Researcher: The target is the pentacotripeptide-repeat region of a PRORP domain-containing protein from Selaginella moellendorffii, and the binder is a 93-residue minibinder.

Target sequence: MIAAYARFGHVTLAFESFREFVLQGGLADDVTFINLISACSHAGKLREAWDYFMLMRGEFAIDPVRQHYVCIVDLLSRSGRLVEAAELLKSMPFVPDVISWTNFLSACGAYSNLELASEALYQVSELEEECSAAYILLANIFASAGRLDDAERVRKEMADKGLKAVTESSFIWLRKQEQTERLT

Starting binder: SESKEDAAFGAGYAIERAEHAKERAKDIDDDSDDNKKRKKAINEYADKAKKKAKKVIKDLDDSDDDEDVIDELYTKAFLAFHPVVLAERELRR

Predicted complex (target, then binder):
């Protein structure tokens, strides 16, 4: 019940289900709080997410897992609190994966924080050798911001590292498009 | 407002837990390099939490009821509590 309401962003119903579960003698665990905090994250409910995290650690003595932190980072990122999200990414007791930094990079683009976007690219490049997607994303962010010199610099850095800008799938699509245009 | 009181409670709770962690760290023997590192880390995390939480309380006292300011202070209270989580994690090692 809690998980179903959390997936659809029904924070109030998820909270009421949690209270009822605990009052009936249910044992809350890390998954319970993943669902509660995830519901808050999807609904943009910053204060409630913080309250659940504090409740989880303080009253239930449940150690946070990676997903608890990921939900909070995603919430902070979507709310434009990028400095705070970056601090959490760098200090949480789990190594952030490429997906976490890439999602943060996208949020930096949405809020035009180009300095933090550049830092996120650095972090991705430290985690994965094949990081062309992150370079392309940052270059597009610079281009969309009208920073064409910076976009070109990022593309050059990608090329200097021997990273491919176009995947095999992208190349095949381009060939098909070219063939279609010739037939008209 | 209630939102300011909730944020202040969270920050005060972080201070209380940080002080508790420092007190518990005294029970760790200094008999190994690992234990010395654990005690140092716990104290550093707890001091960071207390510094951040005390600033949140001060800023809440000085703030008006602007919801954007209160949301910022809520976020900072969470970031003050995060080092408490790290300190307590080191205690359990």
């Amino acid at each position: 019940m809690i998980a179903a309401y959390a997936r659809f962003g029904h924070v109030t119903l998820a909270f009421e289900s949690f209270r009822e579960f605990v009052l009936q003698g249910g044992l809350a665990d890390d998954v319970t709080f993943i669902n509660l905090i995830s519901a808050c994250s999807h609904a943009g409910k910053l204060r409630e997410a913080w309250d659940y995290f504090m409740l989880m650690r303080g009253e239930f003595a449940i150690d946070p897992v990676r997903q608890h932190y990921v939900c909070i980072v995603d919430l902070l990122s979507r709310s434009g609190r990028l400095v705070e999200a970056a601090e959490l990414l760098k200090s949480m007791p789990f190594v952030p994966d490429v997906i976490s930094w890439t999602n943060f990079l996208s949020a930096c683009g949405a809020y035009s924080n180009l300095e933090l976007a550049s830092e996120a690219l650095y972090q991705v490049s430290e985690l994965e050798e094949e990081c062309s997607a992150a370079y392309i994303l940052l270059a597009n962010i610079f281009a969309s911001a009208g920073r064409l010199d910076d976009a070109e610099r990022v593309r050059k850095e990608m090329a200097d590292k021997g990273l491919k800008a176009v995947t095999e799938s992208s190349f095949i699509w381009l060939r098909k498009q070219e063939q279609t245009e010739r037939l008209t | 407002s209630e939102s300011k009181e909730d944020a202040a409670f969270g920050a005060g709770y972080a201070i209380e837990r940080a002080e508790h962690a420092k007190e518990r760290a005294k029970d760790i023997d200094d008999d190994s390099d690992d234990n010395k590192k654990r005690k140092k880390a716990i104290n550093e995390y707890a001091d960071k939490a207390k510094k951040k939480a005390k600033k949140v309380i001060k800023d809440l006292d000085d703030s008006d009821d602007d919801e954007d300011v209160i949301d910022e202070l809520y976020t900072k209270a969470f970031l003050a509590f995060h080092p408490v989580v790290l300190a307590e994690r080191e205690l359990r090692r």

What is the site like?

Modeller: It is mostly helical. The target offers a hydrophobic patch around W50, F53 and M54, bordered by charged R47, R57, R81, E84 and E87, with loops carrying P64 and P93. The binder lays its third helix across it, supported by its first. Every structure and outcome here comes from computation, with no laboratory measurement behind it.

Researcher: Take D to N at position 6, E to Q at 72 and T to A at 75. Does this mutant retain, exceed or fall short of the starting design's binding?

Modeller: It is predicted to exceed it. Binder E72 only grazes target R81, whereas Q72 hydrogen-bonds to both R81 and E84, plausibly because a neutral amide suits neighbours of opposite charge. Binder A75 keeps threonine's packing partners, N6 stays peripheral, and D68 gains a salt bridge to target R81. No swap is isolated, and all three enter the working design.

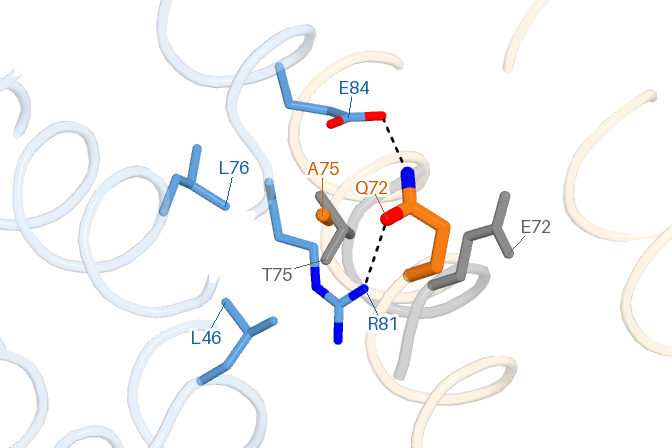
T to A at 75 and E to Q at 72 near target R81 and E84, with old side chains gray, new ones orange and target residues blue. Each close-up shows one of several predicted models, with close polar atoms joined by dashes; the text counts only contacts that most of the models share.

Researcher: What's the likely effect of Q to M at position 72, K to E at 76 and R to A at 92?

Modeller: Likely a loss in binding. Methionine cannot make glutamine's hydrogen bonds, binder E76 puts negative charge beside target E84, and A92 gives up the salt bridge to target D63. Any of these could contribute.

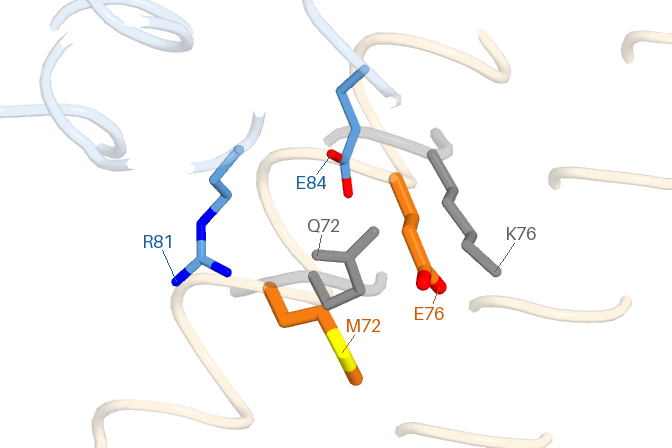
Q to M at 72 and K to E at 76, with target R81 and E84.

Researcher: How do G to T at position 10, K to R at 76 and L to Q at 86 alter the interaction?

Modeller: The predicted interaction is greatly diminished, and the binder cannot be placed reliably. In the working design, G10 lies close to target W50 and M54, and L86 rests on target P93. Threonine may crowd the first spot and glutamine may suit the second poorly.

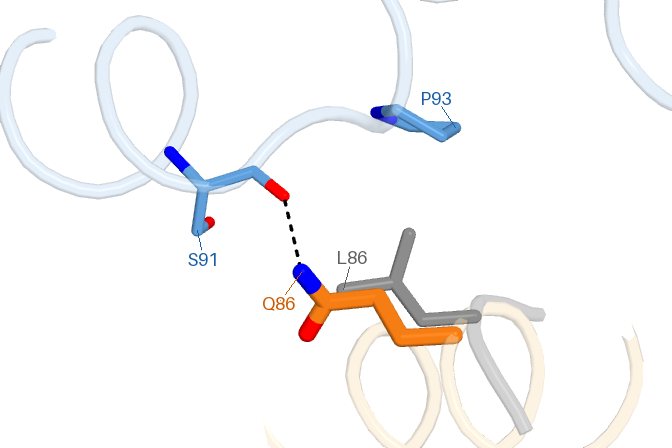
L to Q at 86, with target S91 and P93.

Researcher: Following Y to E at position 74, F to Y at 81 and V to I at 85, how does the binder compare with the working design?

Modeller: It is predicted to bind far worse. Binder Y74 covers target L46, R47 and W50, packing that glutamate loses. Binder F81 meets target W50, F53, M54 and R57, while tyrosine keeps only M54. Isoleucine preserves valine's partners, so lost aromatic packing seems the likelier cause.

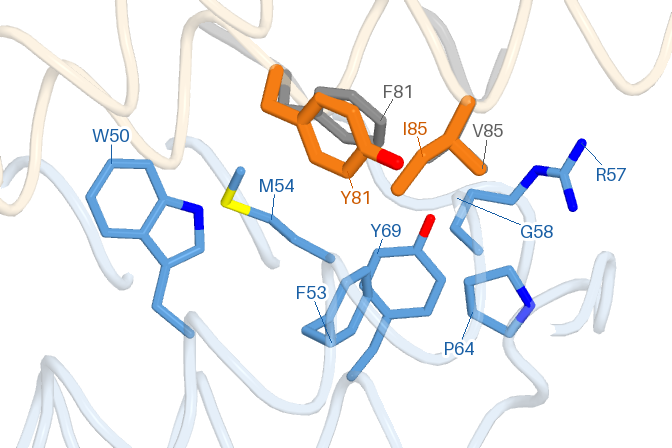
F to Y at 81 and V to I at 85, with target W50, F53, M54 and P64.

Researcher: Does a mutant with N to E at position 6, D to Y at 68 and L to A at 79 match, exceed or fall short of the working design?

Modeller: Its predicted binding falls far short, with no dependable arrangement to inspect. Tyrosine cannot reproduce binder D68's salt bridge to target R81, and alanine has less reach than L79, which lies against target E84 and E87. Both are plausible costs.

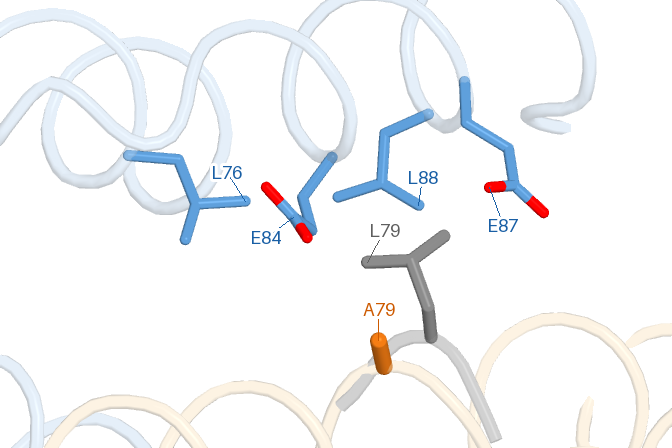
L to A at 79, laid onto the earlier design's pose, with target E84, E87 and L88.

Researcher: What should follow from Q to K at position 72, Y to L at 74 and H to Q at 82?

Modeller: A large predicted loss in binding. Binder H82 hydrogen-bonds to target Y69 and S91 while nestling against L88 and M92; glutamine keeps only Y69. Binder K72 loses the hydrogen bonds to target R81 and E84. Leucine retains tyrosine's packing partners, so the other swaps offer the clearer explanation.

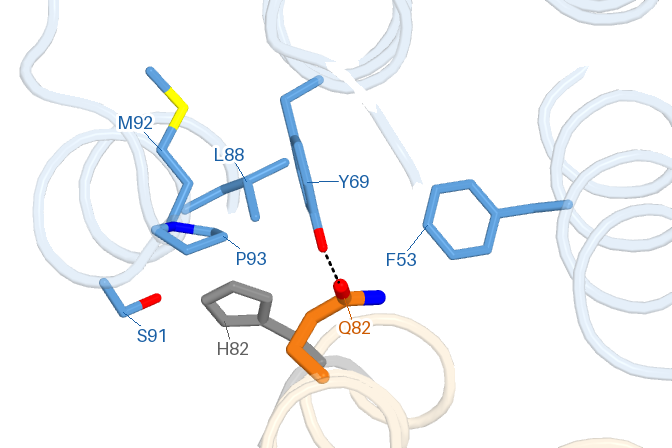
H to Q at 82, with target Y69, L88, S91 and M92.

Researcher: What happens to the interaction with A to D at position 75, L to G at 79 and H to N at 82?

Modeller: It is sharply diminished in the prediction, leaving the binder's placement uncertain. Aspartate would sit beside the like charge of target E84, glycine removes leucine's packing and may loosen the helix, and asparagine may be too short for histidine's hydrogen bonds.

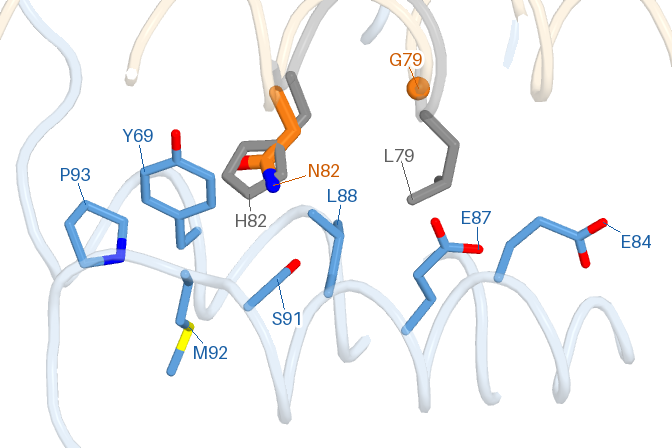
H to N at 82 and L to G at 79, laid onto the earlier design's pose, with target Y69, E84, E87 and S91.

Researcher: After G to Y at position 10, Y to M at 74 and V to Q at 85, how does binding compare?

Modeller: It is computed to be far worse, and no trustworthy complex emerges. Tyrosine may not fit where glycine approaches target W50. The mutant also loses binder Y74's ring and puts a polar amide where valine meets target F53 and P64.

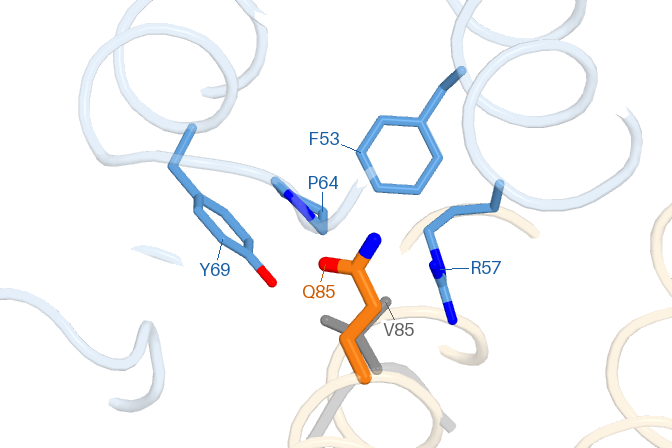
V to Q at 85, laid onto the earlier design's pose, with target F53, R57 and P64.

Researcher: With E to Y at position 67, Q to K at 72 and A to Y at 75, does binding hold, rise or fall?

Modeller: It is predicted to fall steeply, with the new contacts unresolved. Binder E67's salt bridge to target R47 becomes impossible, lysine brings positive charge near target R81, and tyrosine may overfill alanine's space.

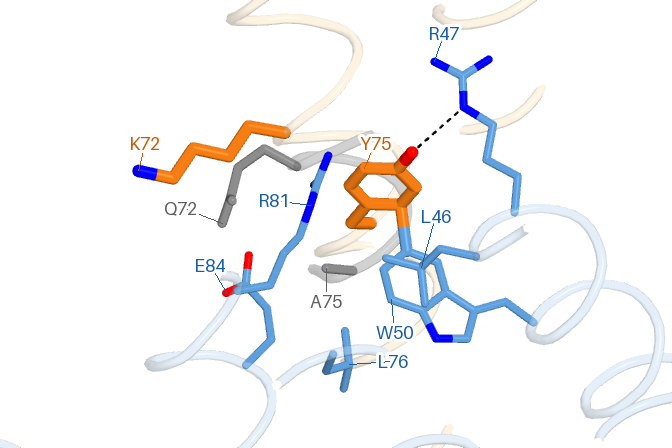
A to Y at 75 and Q to K at 72, with target L46, R81 and E84.

Researcher: What's the likely effect of K to R at position 52, F to M at 81 and V to I at 85?

Modeller: Likely a gain in binding. Binder R52 preserves the salt bridge to target E87. Binder M81 touches target W50 and M54, a narrower footprint than phenylalanine's, while I85 keeps target P64 and trades F53 for R57. Binder F78 also reaches target L46. Flexible methionine may let this face settle better, though the contacts don't establish that. All three swaps carry forward.

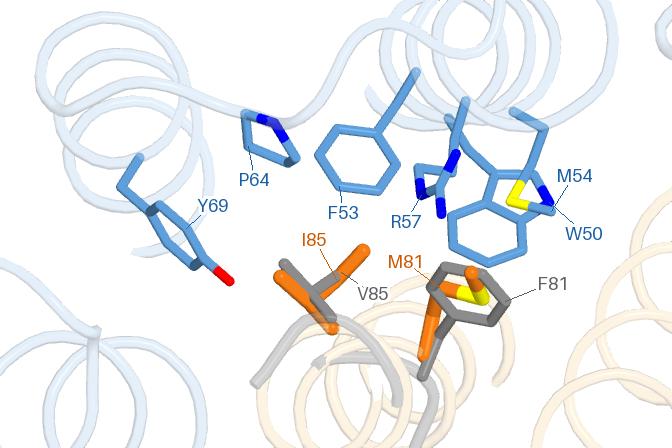
F to M at 81 and V to I at 85, with target W50, M54, R57 and P64.

Researcher: How do N to Y at position 6, F to M at 9 and D to W at 68 change the interaction?

Modeller: The modelled interaction is greatly diminished. None of the new side chains holds onto the target. Binder N6's glancing contacts, F9's contact with target A4 and D68's salt bridge to target R81 all disappear, apparently without compensation.

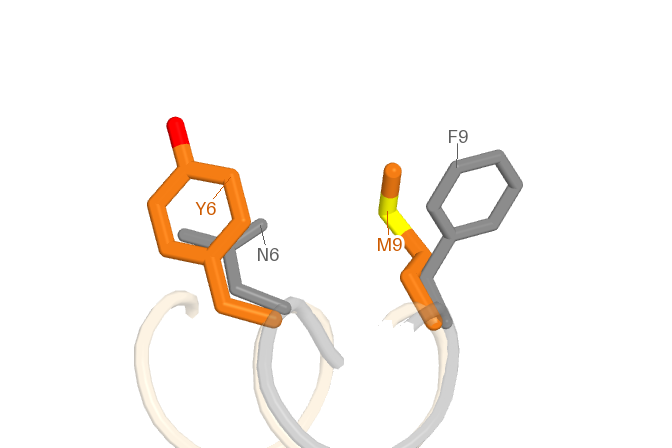
N to Y at 6 and F to M at 9, with the old binder laid onto the new pose and no target residue near enough to draw.

Researcher: Following D to E at position 68, F to L at 78 and M to W at 81, how does the binder compare?

Modeller: It is predicted to bind worse. Binder E68 keeps the salt bridge, but the smaller L78 loses target L46. Binder W81 adds target F53 and R57, so touching more residues guarantees nothing. Reduced filling at 78 or crowding at 81 may be responsible.

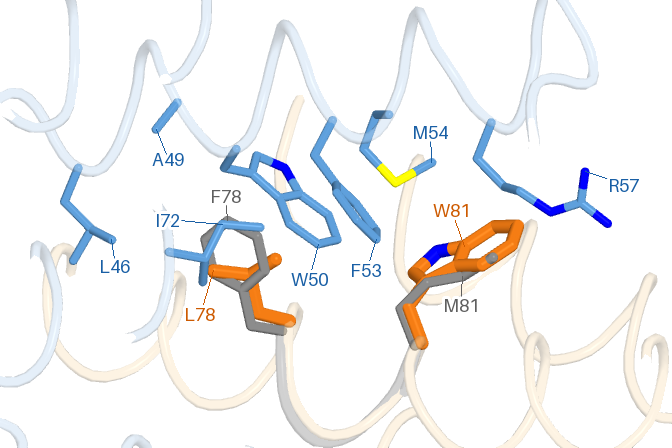
F to L at 78 and M to W at 81, with target L46, W50, F53 and M54.

Researcher: Does a mutant with R to Y at position 52, D to S at 71 and Q to I at 72 retain, exceed or fall short of the working design's binding?

Modeller: It is expected to fall far short, and its docking is unreliable. The original side chains form salt bridges to target E87 and R47 and hydrogen bonds to R81 and E84. Removing these together probably costs too much polar anchoring.

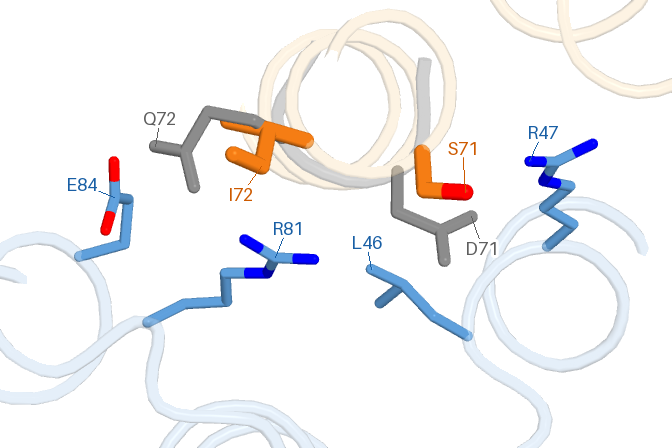
Q to I at 72 and D to S at 71, laid onto the earlier design's pose, with target R47, R81 and E84.

Researcher: What is expected from A to L at position 7, D to E at 68 and P to N at 83?

Modeller: A predicted gain in binding. Binder L7 leans against target W50, which alanine only brushes, and E68 maintains the salt bridge to target R81. Neither residue at 83 consistently touches the target, but removing proline may relax the third helix. Binder F78 also gains target A49. The credit cannot be divided, and all three join the working design.

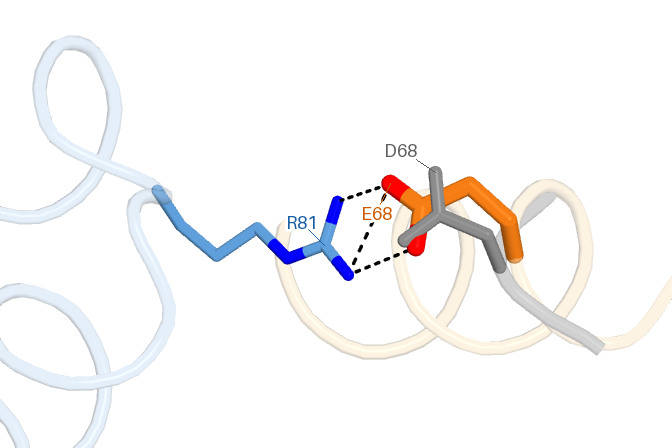
D to E at 68, with target R81.

Researcher: How is the interaction altered by M to G at position 81, H to W at 82 and E to K at 88?

Modeller: It is predicted to be much weaker. Glycine abandons methionine's packing against target W50, F53 and M54. Binder W82 makes broad contact but loses the hydrogen bond to target Y69, while K88 bridges to target D63 in place of R57. The new contacts apparently cannot offset the uncovered patch.

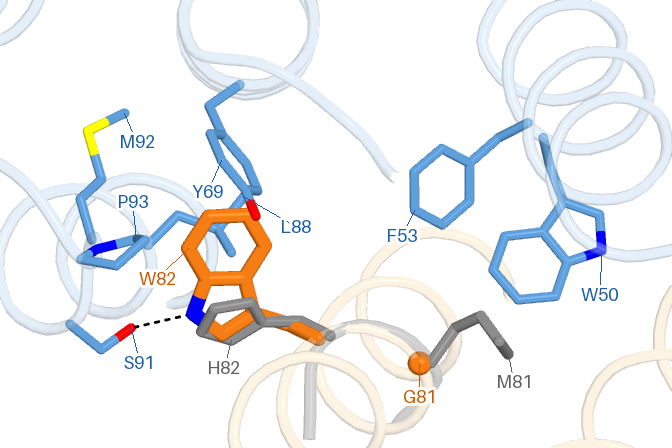
H to W at 82 and M to G at 81, with target W50, F53, Y69 and S91.

Researcher: After E to Q at position 68, A to V at 77 and E to Y at 88, how does binding compare?

Modeller: It is modelled as worse. Binder Q68 reduces the salt bridge with target R81 to a hydrogen bond, and Y88 merely skims target R57 where glutamate pairs with it. Binder V77 still meets target W50, but L7 no longer does. Lost charge pairing and disturbed packing are both candidates.

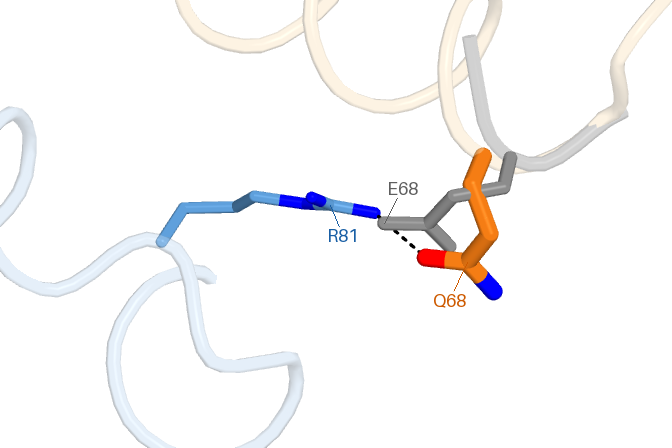
E to Q at 68, with target R81.

Researcher: With E to L at position 68, I to N at 70 and I to T at 85, is binding retained, improved or reduced?

Modeller: It is predicted to be roughly retained, so the working design stands. Binder L68 and N70 let go of target R81 and R47, and binder E67 and D71 lose their salt bridges to R47. Binder T85 loses target F53 but keeps P64 and hydrogen-bonds to R57. That bond and extra packing elsewhere may compensate, though the contacts don't fully explain the tie.

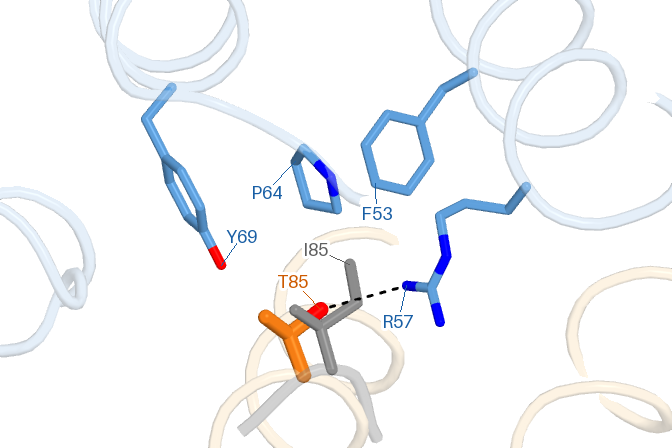
I to T at 85, with target F53, R57 and P64.

Researcher: Which design comes out best overall?

Modeller: The one carrying N6, L7, R52, E68, Q72, A75, M81, N83 and I85. It is predicted to bind far better than the start, with a confidently modelled interface.

Its sequence: SESKENLAFGAGYAIERAEHAKERAKDIDDDSDDNKKRKKAINEYADKAKKRAKKVIKDLDDSDDDEEVIDQLYAKAFLAMHNVILAERELRR

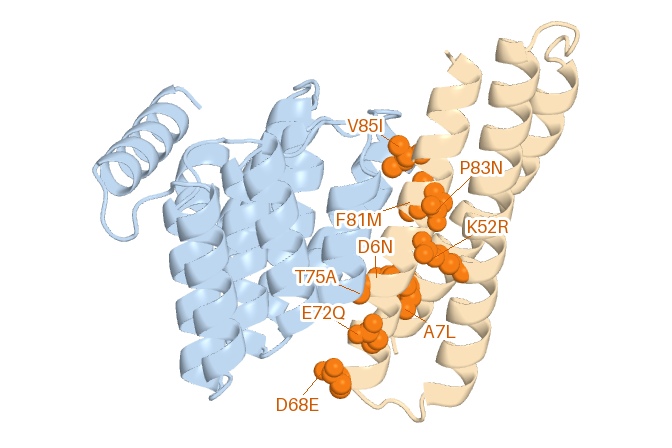
The whole final complex, with the target pale blue, the binder pale orange and side chains that differ from the start as orange spheres.

Researcher: What does this target want from a binder?

Modeller: The predictions favor hydrophobic cover around target W50, supplied by binder L7, aromatic Y74 and F78, and flexible M81. Further along, they favor histidine at 82 for target Y69 and S91, and aliphatic side chains at 79, 85 and 86, though threonine appears tolerable at 85. Binder positions 10 and 75 seem best kept small.

Around the rim, they favor neutral binder Q72 between target R81 and E84, a positive residue at 52 facing target E87, and acids at 67, 68, 71 and 88 facing the target's arginines, although some of those salt bridges can go without a net predicted cost.

Because the swaps come in groups, each preference is an inference. The predictions argue against stripping the central packing, forcing bulk into the small positions, placing acids beside target E84 and giving up the hydrogen bonds of binder Q72 and H82.